Our target is a DUF732 domain-containing protein from Nocardia, possibly just one domain of it. The site we are looking at is a largely helical patch, flanked by loops, where hydrophobic side chains lie among polar and charged ones. Every structure and binding effect we discuss is a computed prediction, and none is a measurement.

Here is the target sequence: MVSAPSATAVTVSRFISCVTTEAPGTTAHPENSGLGPASQTTCGEFRKLDIEGEKSLMDRILAENPGSKFDGSPNVALGTAKLVCLSKSEADKPVAVAIGMVTE

And here is the starting binder, an antibody Fv: VH: EVQLVESGAEVVKPGASVKMSCKASGYTFTDYEIHWIKQTPGQGLEWIGAIDPFTGSTSYTQKFKVKATLTSDKSSSTAYMQLSSLTSEDSAVYFCARLDPYVILVFLYWGQGTSVTVSS VL: DIVMTQSPASLTVSLGQRATISCRASKSVKVVKFNYLHWYQQRPGQPPKLLIYLASYRASGVPARFNGSGSGTDFTLNIHPVEEEDAATYYCQHSFQDPLTFGSGTKLEIK

Modelled complex:
């Protein structure tokens, strides 16, 4: 019998292959105090990642910020990050701040 | 060149089951979810559920959780939907569609639709 | 589930005039400045075709007479000037969360 997976289970199936790896490319930024290590990643750093890196990073950002407005909508978090981080003016801003997941 | 080709129209009796197919071509089948949408004149477009062909994971709306069963076959690049215990309420056109999963989450590619008619 | 309410259910418009179609979501579909709301056109006997994405961006090949607007919960599709080929049913759809639900549709007829 096929169980009825949640919306998270369908979207998370793409995350599973990313979550099992050590997360390369995360750079801690001490000046962004109060944010976890993944949440400190800037849009500029995010833009350099491939699709697997983007998914892995967003999964870690979501895990660092439970209860955010993106709970239950991980694909929206990732898609919004891709769109917002295209702007050069956002390059130095943490992705989590740029997409409105956390406040500065 | 992305194509989704659905199986042909079905005329079936109440209480029967039907299994329809959606054959994908022009892309890597396991990279994209296949979603199923029901269309009736009075209710428009209703989302039924989705399958991830890579994992086999499925999701359904509450309305279709018992009615529909989604499967796929990686080797033939084909997604399937089975509808059980058919009634006249199940007479509709059923579309498969590929979700563009990444940035916008839209349905760019649709099958041509499978018409199901439940009649006594 | 997010309920998408379209109005009107049908309308009849003269060639060259304006058609206005509304879509209301029961919950905001906006993240930052992006509205996860899309419009599809469906001509008789055909599958739906993407028309507008993210509330206001026209899909490839869609003429400028199709204009999407709105934010948050309230969205509008305007067609001006209406052409004969625009006779179709129009659906809004959100992609903010599962399930990805559609509006009930608006049938546009040209007189």
């Amino acid at each position: 019998m096929v169980s009825a997976p949640s919306a998270t289970a369908v979207t998370v199936s793409r995350f599973i292959s990313c979550v099992t790896t050590e997360a390369p490319g995360t750079t801690a930024h001490p000046e962004n105090s109060g944010l976890g290590p993944a949440s400190q990643t800037t849009c500029g750093e995010f833009r350099k990642l491939d699709i697997e890196g983007e998914k892995s990073l967003m999964d870690r950002i979501l895990a660092e910020n439970p209860g955010s407005k993106f709970d239950g909508s991980p694909n929206v978090a990732l898609g919004t990050a891709k769109l917002v981080c295209l702007s050069k003016s956002e390059a130095d801003k943490p992705v989590a701040v740029a997409i409105g997941m956390v406040t500065e | 060149e992305v194509q989704l080709v659905e199986s042909g129209a079905e005329v079936v009796k109440p209480g029967a089951s039907v299994k329809m197919s959606c054959k994908a071509s022009g892309y890597t089948f396991t990279d994209y979810e296949i979603h199923w949408i029901k269309q009736t004149p009075g209710q428009g477009l209703e989302w039924i559920g989705a399958i991830d062909p890579f994992t086999g994971s499925t999701s359904y709306t509450q309305k279709f959780k018992v009615k529909a069963t989604l499967t796929s076959d990686k080797s033939s690049s084909t997604a399937y939907m089975q509808l059980s215990s058919l009634t006249s309420e199940d007479s509709a056109v059923y579309f498969c569609a590929r979700l563009d999963p990444y940035v916008i989450l839209v349905f760019l590619y649709w099958g041509q639709g499978t018409s199901v008619t439940v009649s006594s | 589930d997010i309920v998408m309410t379209q109005s009107p259910a049908s309308l009849t418009v003269s060639l060259g005039q304006r058609a206005t179609i509304s879509c209301r979501a029961s919950k905001s579909v906006k993240v930052v400045k992006f509205n996860y709301l899309h419009w599809y056109q469906q001509r008789p006997g055909q599958p739906p075709k993407l028309l507008i994405y993210l509330a206001s961006y026209r899909a490839s090949g869609v003429p400028a007479r199709f204009n999407g607007s709105g934010s948050g919960t309230d969205f509008t599709l305007n067609i001006h000037p209406v052409e004969e080929e625009d006779a179709a049913t129009y659906y809004c759809q959100h992609s903010f969360q599962d399930p990805l639900t559609f509006g009930s549709g608006t049938k546009l007829e040209i007189k």

Numbering runs sequentially along each chain and follows no antibody scheme. In the starting model, light-chain Val31, Val32 and Phe34 of CDR-L1 cover target Phe70, Val76, Thr80, Leu83, Val84 and Ile99, while light-chain Tyr36 hydrogen-bonds to target Thr80. From CDR-H3, heavy-chain Tyr102, Val103 and Leu105 add further packing. Each candidate is built on the best design so far, which we call the parent sequence, and is compared with it.

The light-chain V32L substitution is predicted to be neutral with respect to affinity. The valine rests against target Thr80 and Ile99, whereas leucine, in a shifted pose, keeps only Ile99. Neighbouring light-chain Val31 also loses target Val76. The extra carbon seems to buy nothing, and valine stays.

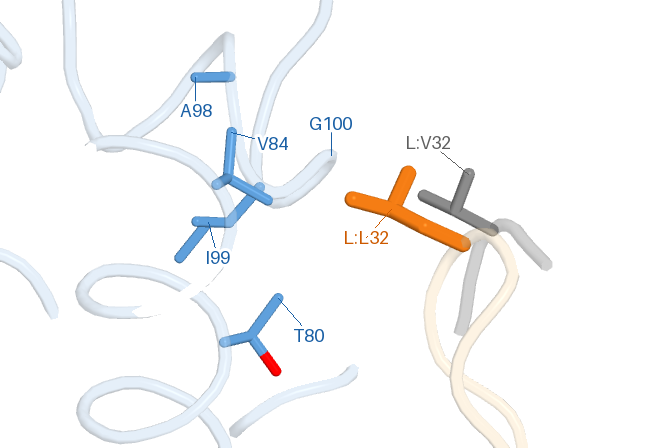
Light-chain V32L near target Thr80, Val84 and Ile99, with the old binder overlaid on the new pose, the old side chain gray, the new one orange and target residues blue. Each close-up shows one of several predicted models, with close polar atoms joined by dashes; the description keeps to bonds found in a majority of the models.

Consider light-chain F96V, which tends to leave modelled binding alone. This CDR-L3 phenylalanine hydrogen-bonds to target Ser73 through its backbone, while valine only grazes target Ser73 and Val76. As the pose adjusts, heavy-chain Glu33 gains a hydrogen bond to target Asn75, but light-chain Tyr36 loses target Val76, and heavy-chain Asp31 approaches the similarly charged target Glu52. These changes may cancel out, and we keep the parent sequence.

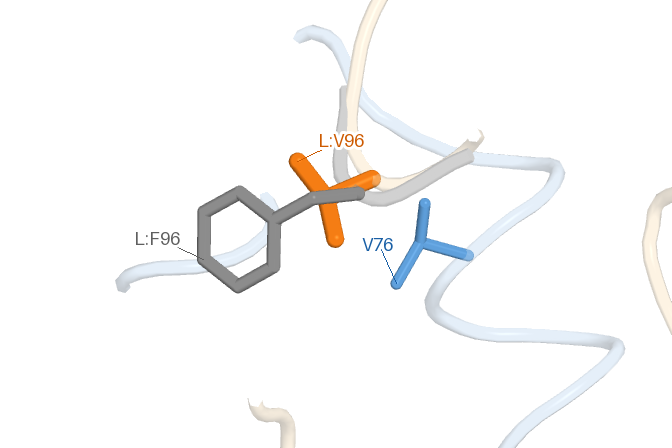
Light-chain F96V beside target Val76, with the old binder overlaid on the new pose.

In our computational screen, heavy-chain Y32W with light-chain Y36H is predicted to weaken binding. Heavy-chain Tyr32, in CDR-H1, has no lasting contact, but light-chain Tyr36 lies against target Val76 and hydrogen-bonds to both the side chain and backbone of target Thr80. Histidine may be too short to do the same. However, this candidate cannot be placed reliably on the target, and we cannot separate the two mutations. Both are dropped.

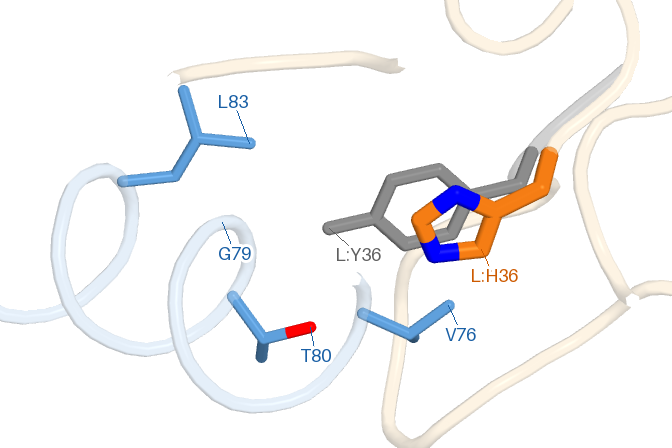
Light-chain Y36H with target Val76, Gly79, Thr80 and Leu83.

Judged against the parent sequence, heavy-chain V103F confers essentially no change in predicted binding. Valine in this CDR-H3 position meets target Leu83, while the larger ring, in a shifted pose, finds target Pro5 and Val10. That looks like one hydrophobic contact traded for another, and the mutation is not kept.

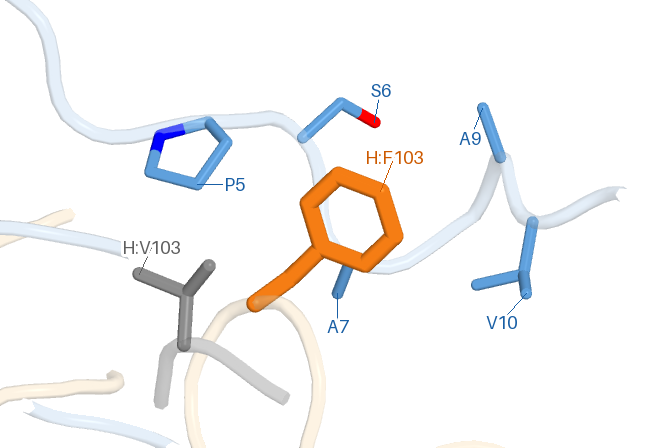
Heavy-chain V103F near target Pro5 and Val10, with the old binder overlaid on the new pose.

We score the heavy-chain Y102W candidate, and the computed verdict is inconsequential. The tyrosine sits against target Ile51, Leu78 and Lys82 and hydrogen-bonds to target Glu54. Tryptophan, bulkier and without the hydroxyl, instead meets target Val10 as the pose moves. The contacts do not explain why giving up so much costs so little. Tyrosine stays.

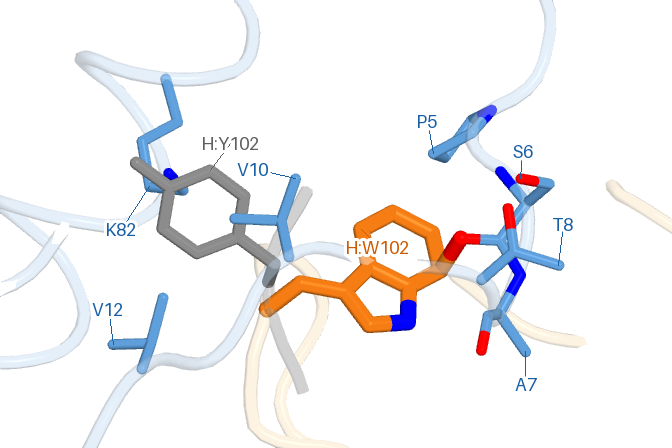
Heavy-chain Y102W with target Pro5, Val10, Val12 and Lys82.

The paired heavy-chain E33Q and light-chain K33R substitutions enhance predicted affinity for the target. In CDR-H1, the glutamate only brushes target Arg14, and the glutamine has no consistent partner. In CDR-L1, the lysine has none either, and the arginine just reaches target Leu83 and Val84. The pose shifts, and removing a negative charge may matter, but such faint contacts neither explain the gain nor assign it to one mutation. Both enter the parent sequence.

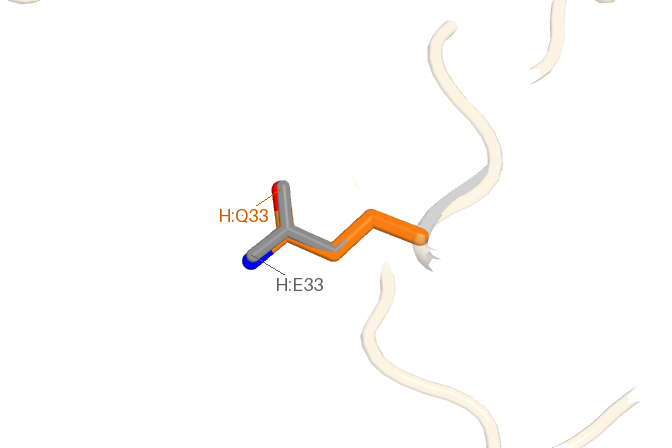
Heavy-chain E33Q, with the old binder overlaid on the new pose and no target residue close enough to draw.

Now consider light-chain V31G with light-chain Y36V, which together worsen modelled binding severely. In the parent sequence, the valine covers target Phe70, Val76 and Thr80, and the tyrosine holds target Thr80 by hydrogen bonds. Glycine has no side chain to pack, and valine has neither tyrosine's reach nor its hydroxyl. No dependable pose emerges, plausibly because CDR-L1 has lost much of its grip, though each mutation's share is unknown. We keep neither.

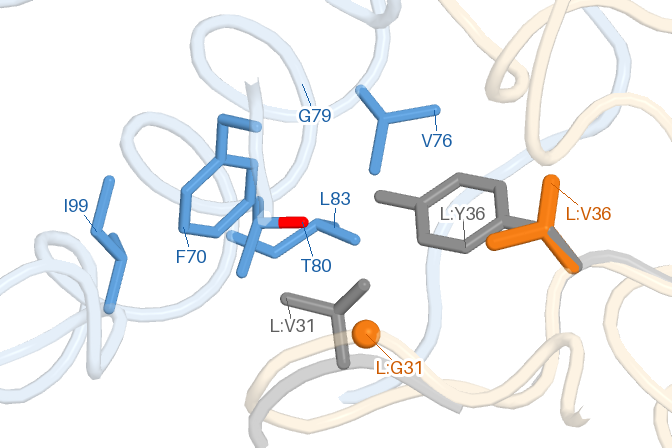
Light-chain V31G and Y36V, overlaid on the earlier pose, near target Phe70, Val76 and Thr80.

Our screen predicts that heavy-chain P101I strengthens binding. The proline in CDR-H3 makes no persistent contact, whereas isoleucine settles against target Leu78 and Gly79. A glycine leaves room on a helix surface, which a branched hydrophobic side chain may fill well.

The surroundings rearrange too. Heavy-chain Leu99 gains target Asn75, heavy-chain Ile104 takes over target Leu83 from heavy-chain Val103, and heavy-chain Tyr102 releases target Lys55 and Leu78. The predicted gain comes even though heavy-chain Asp31 moves near the negative target Glu52. We carry this mutation forward.

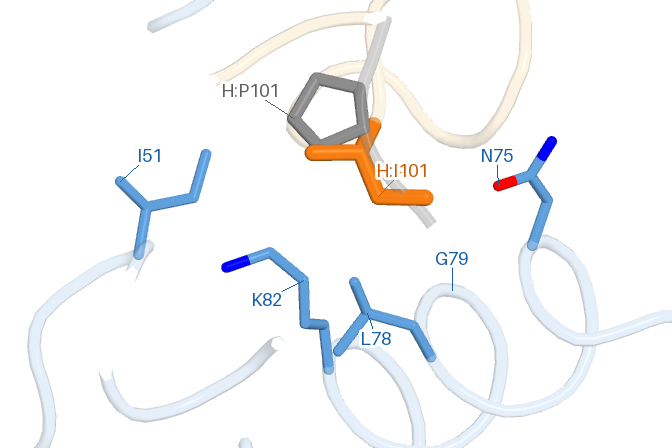
Heavy-chain P101I near target Leu78, Gly79 and Lys82, with the old binder overlaid on the new pose.

Judged against this parent sequence, light-chain F34D confers greatly diminished binding in the model. The CDR-L1 ring lies on target Leu83. With aspartate, the antibody adopts a different pose, in which the new residue touches target Ile51 and hydrogen-bonds to its backbone. Burying a charge against leucine is costly, which probably disfavors the original arrangement. Phenylalanine stays.

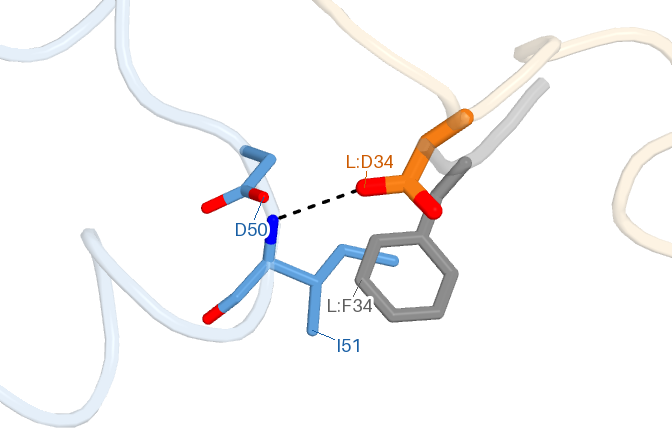
Light-chain F34D with target Asp50 and Ile51, the old binder overlaid on the new pose.

We score heavy-chain I101F with light-chain Y53F, and the predicted verdict is strongly detrimental. The heavy-chain residue leaves target Leu78 and Gly79 for Ile51 and Lys55, while heavy-chain Leu99 and Ile104 lose their packing. The light-chain framework position, previously unengaged, now meets target Thr11 and Phe15. Light-chain Tyr57 also finds target Phe15, and heavy-chain Leu108 finds target Thr8. The ring may be too large for isoleucine's place, but either mutation could be responsible, and both are discarded.

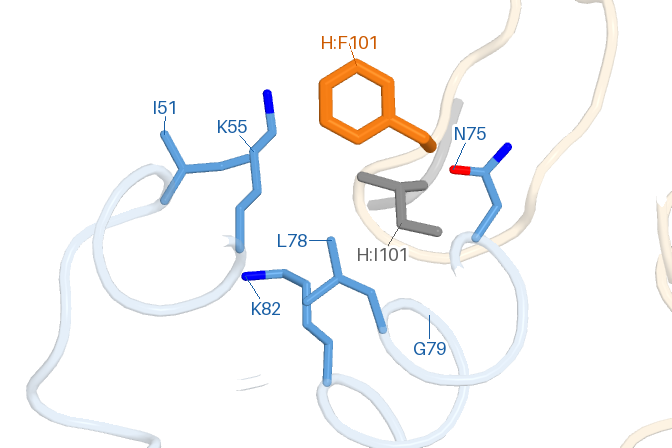
Heavy-chain I101F with target Ile51, Lys55, Leu78 and Gly79.

The light-chain S60V substitution is neutral for computed affinity. This CDR-L2 serine only skims target Pro5, and valine finds no regular partner, as we might expect at the rim of an interface. The shifted pose costs heavy-chain Leu99 and Ile104 their packing, without evident penalty. The parent sequence stands.

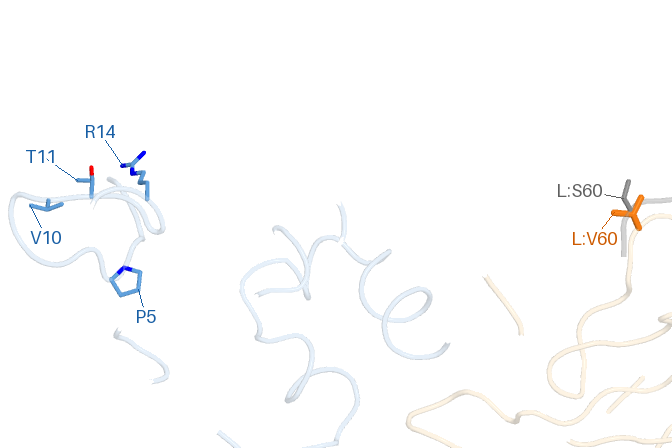
Light-chain S60V with target Pro5, Val10, Thr11 and Arg14.

Take heavy-chain V103I with heavy-chain Y109K, a pair that tends to leave predicted binding alone. Neither CDR-H3 position engages the target steadily in the parent sequence. Afterwards, the isoleucine just brushes target Leu83, the lysine remains unengaged, and light-chain Val32 slips off target Val84 as the pose moves. Both positions appear tolerant, but neither mutation is kept.

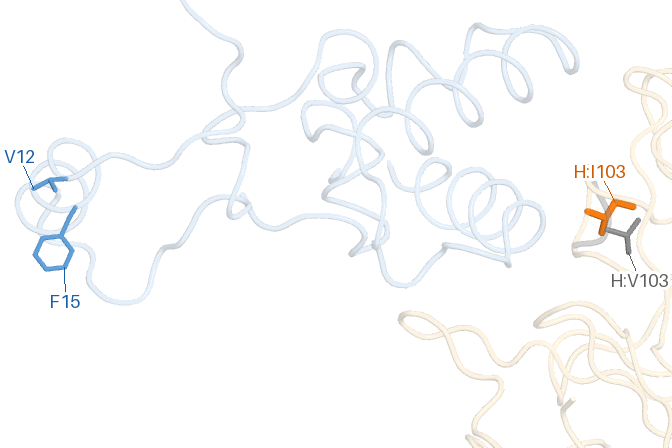
Heavy-chain V103I with target Val12 and Phe15.

In our screen, light-chain Y53L is predicted to weaken binding. Neither tyrosine nor leucine holds a target contact at this framework position, so the interface offers no explanation. Perhaps the tyrosine supports the neighbouring loops. We retain it.

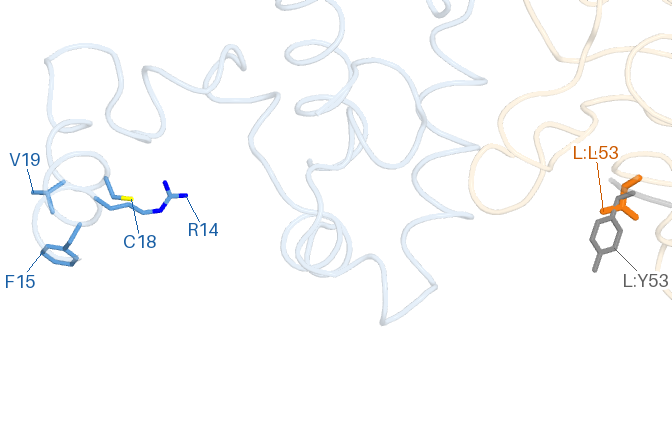
Light-chain Y53L with target Arg14, Phe15, Cys18 and Val19.

Set against the parent sequence, light-chain Y57F with light-chain S95E confers diminished predicted binding. The CDR-L2 aromatic has no stable contact before or after, and in CDR-L3 glutamate grazes target Val76 just as serine does. The pose shifts, and heavy-chain Leu105 even gains target Gly79. A larger, charged residue may fit poorly in CDR-L3, but the contacts do not settle the cause. Both mutations are dropped.

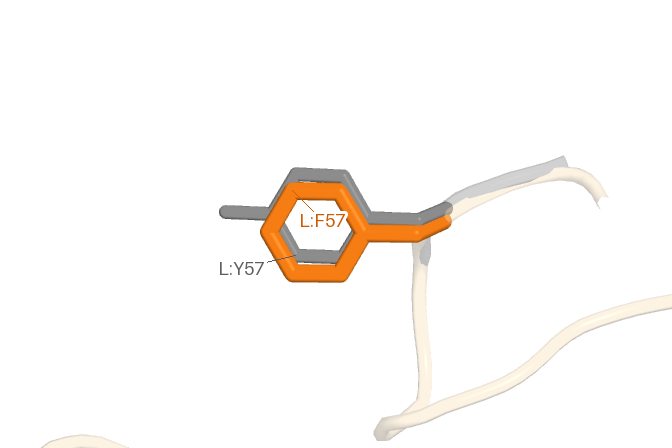
Light-chain Y57F, with the old binder overlaid on the new pose and no target residue near enough to show.

We score light-chain S95G, and the computed verdict is detrimental. Glycine keeps serine's marginal contact with target Val76, while light-chain Val32 loses target Val84 in the shifted pose. Serine might help shape CDR-L3 in a way that neither flexible glycine nor bulky glutamate can, and it stays.

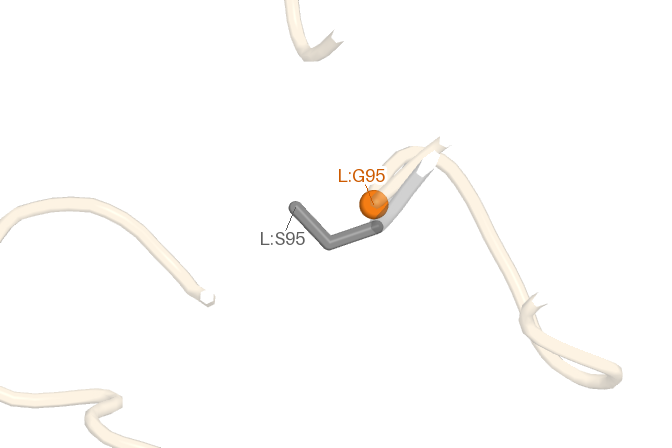
Light-chain S95G, with the old binder overlaid on the new pose and no target residue in drawing range.

The heavy-chain I104G substitution is predicted to enhance affinity for the target. The isoleucine presses on target Leu83, which glycine scarcely reaches. Meanwhile, target Val84 passes from light-chain Val32 to light-chain Phe34. Removing the side chain may relieve crowding or let CDR-H3 adopt a more comfortable backbone shape. The mutation joins the parent sequence.

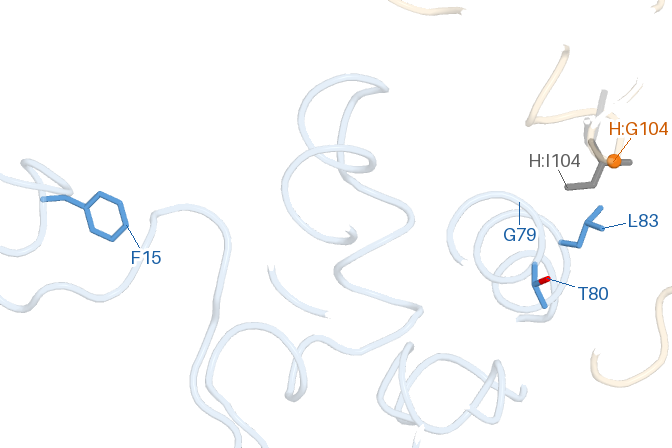
Heavy-chain I104G with target Phe15, Gly79, Thr80 and Leu83.

Consider light-chain F34W, which tends to worsen binding in the model. Tryptophan keeps phenylalanine's contacts with target Leu83 and Val84 and adds target Val2, but the pose shifts. The larger ring may nudge the rest of the interface away from its preferred fit, despite the extra contact. We keep phenylalanine.

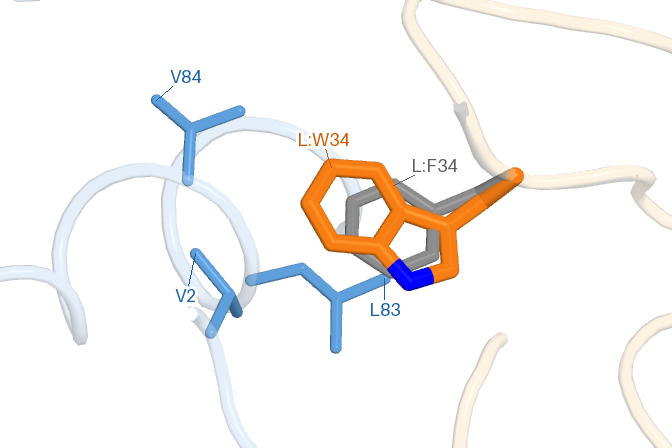
Light-chain F34W with target Val2, Leu83 and Val84, the old binder overlaid on the new pose.

The best design overall therefore carries heavy-chain E33Q, P101I and I104G together with light-chain K33R. Its predicted binding is far better than that of the starting antibody, although confidence in the modelled interface is only moderate.

Here is its sequence: VH: EVQLVESGAEVVKPGASVKMSCKASGYTFTDYQIHWIKQTPGQGLEWIGAIDPFTGSTSYTQKFKVKATLTSDKSSSTAYMQLSSLTSEDSAVYFCARLDIYVGLVFLYWGQGTSVTVSS VL: DIVMTQSPASLTVSLGQRATISCRASKSVKVVRFNYLHWYQQRPGQPPKLLIYLASYRASGVPARFNGSGSGTDFTLNIHPVEEEDAATYYCQHSFQDPLTFGSGTKLEIK

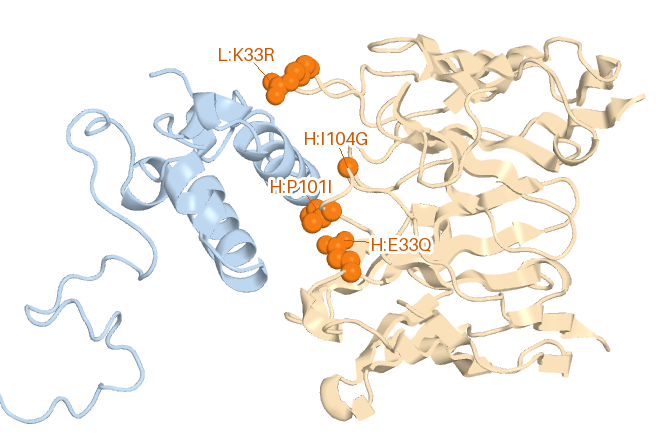
The whole final complex, with the target pale blue, the binder pale orange and the side chains that differ from the start as orange spheres.

So what does this target want from a binder? The predictions favor a hydrophobic CDR-L1 face. Light-chain Val31 covers target Phe70, Val76 and Thr80, and light-chain Tyr36 adds hydrogen bonds to Thr80, although we see those two changed only in double mutants. Over target Leu83 and Val84, light-chain Phe34 is preferred to both a charge and a bigger ring.

In CDR-H3, they favor a branched aliphatic residue, heavy-chain Ile101, against target Leu78, and minimal bulk at heavy-chain Gly104. Heavy-chain Leu99 and Leu105 flank target Asn75, and heavy-chain Tyr102, where tryptophan is tolerated in the starting design, covers target Ile51 and Lys82. The final model also has a hydrogen bond from heavy-chain Gln33 to target Asn75 and a salt bridge from heavy-chain Asp52 to target Lys55, neither tested in isolation.

Finally, the predictions argue against stripping down the CDR-L1 side chains, replacing light-chain Tyr53 or Ser95 just because they hardly meet the target, or adding bulk merely to collect contacts.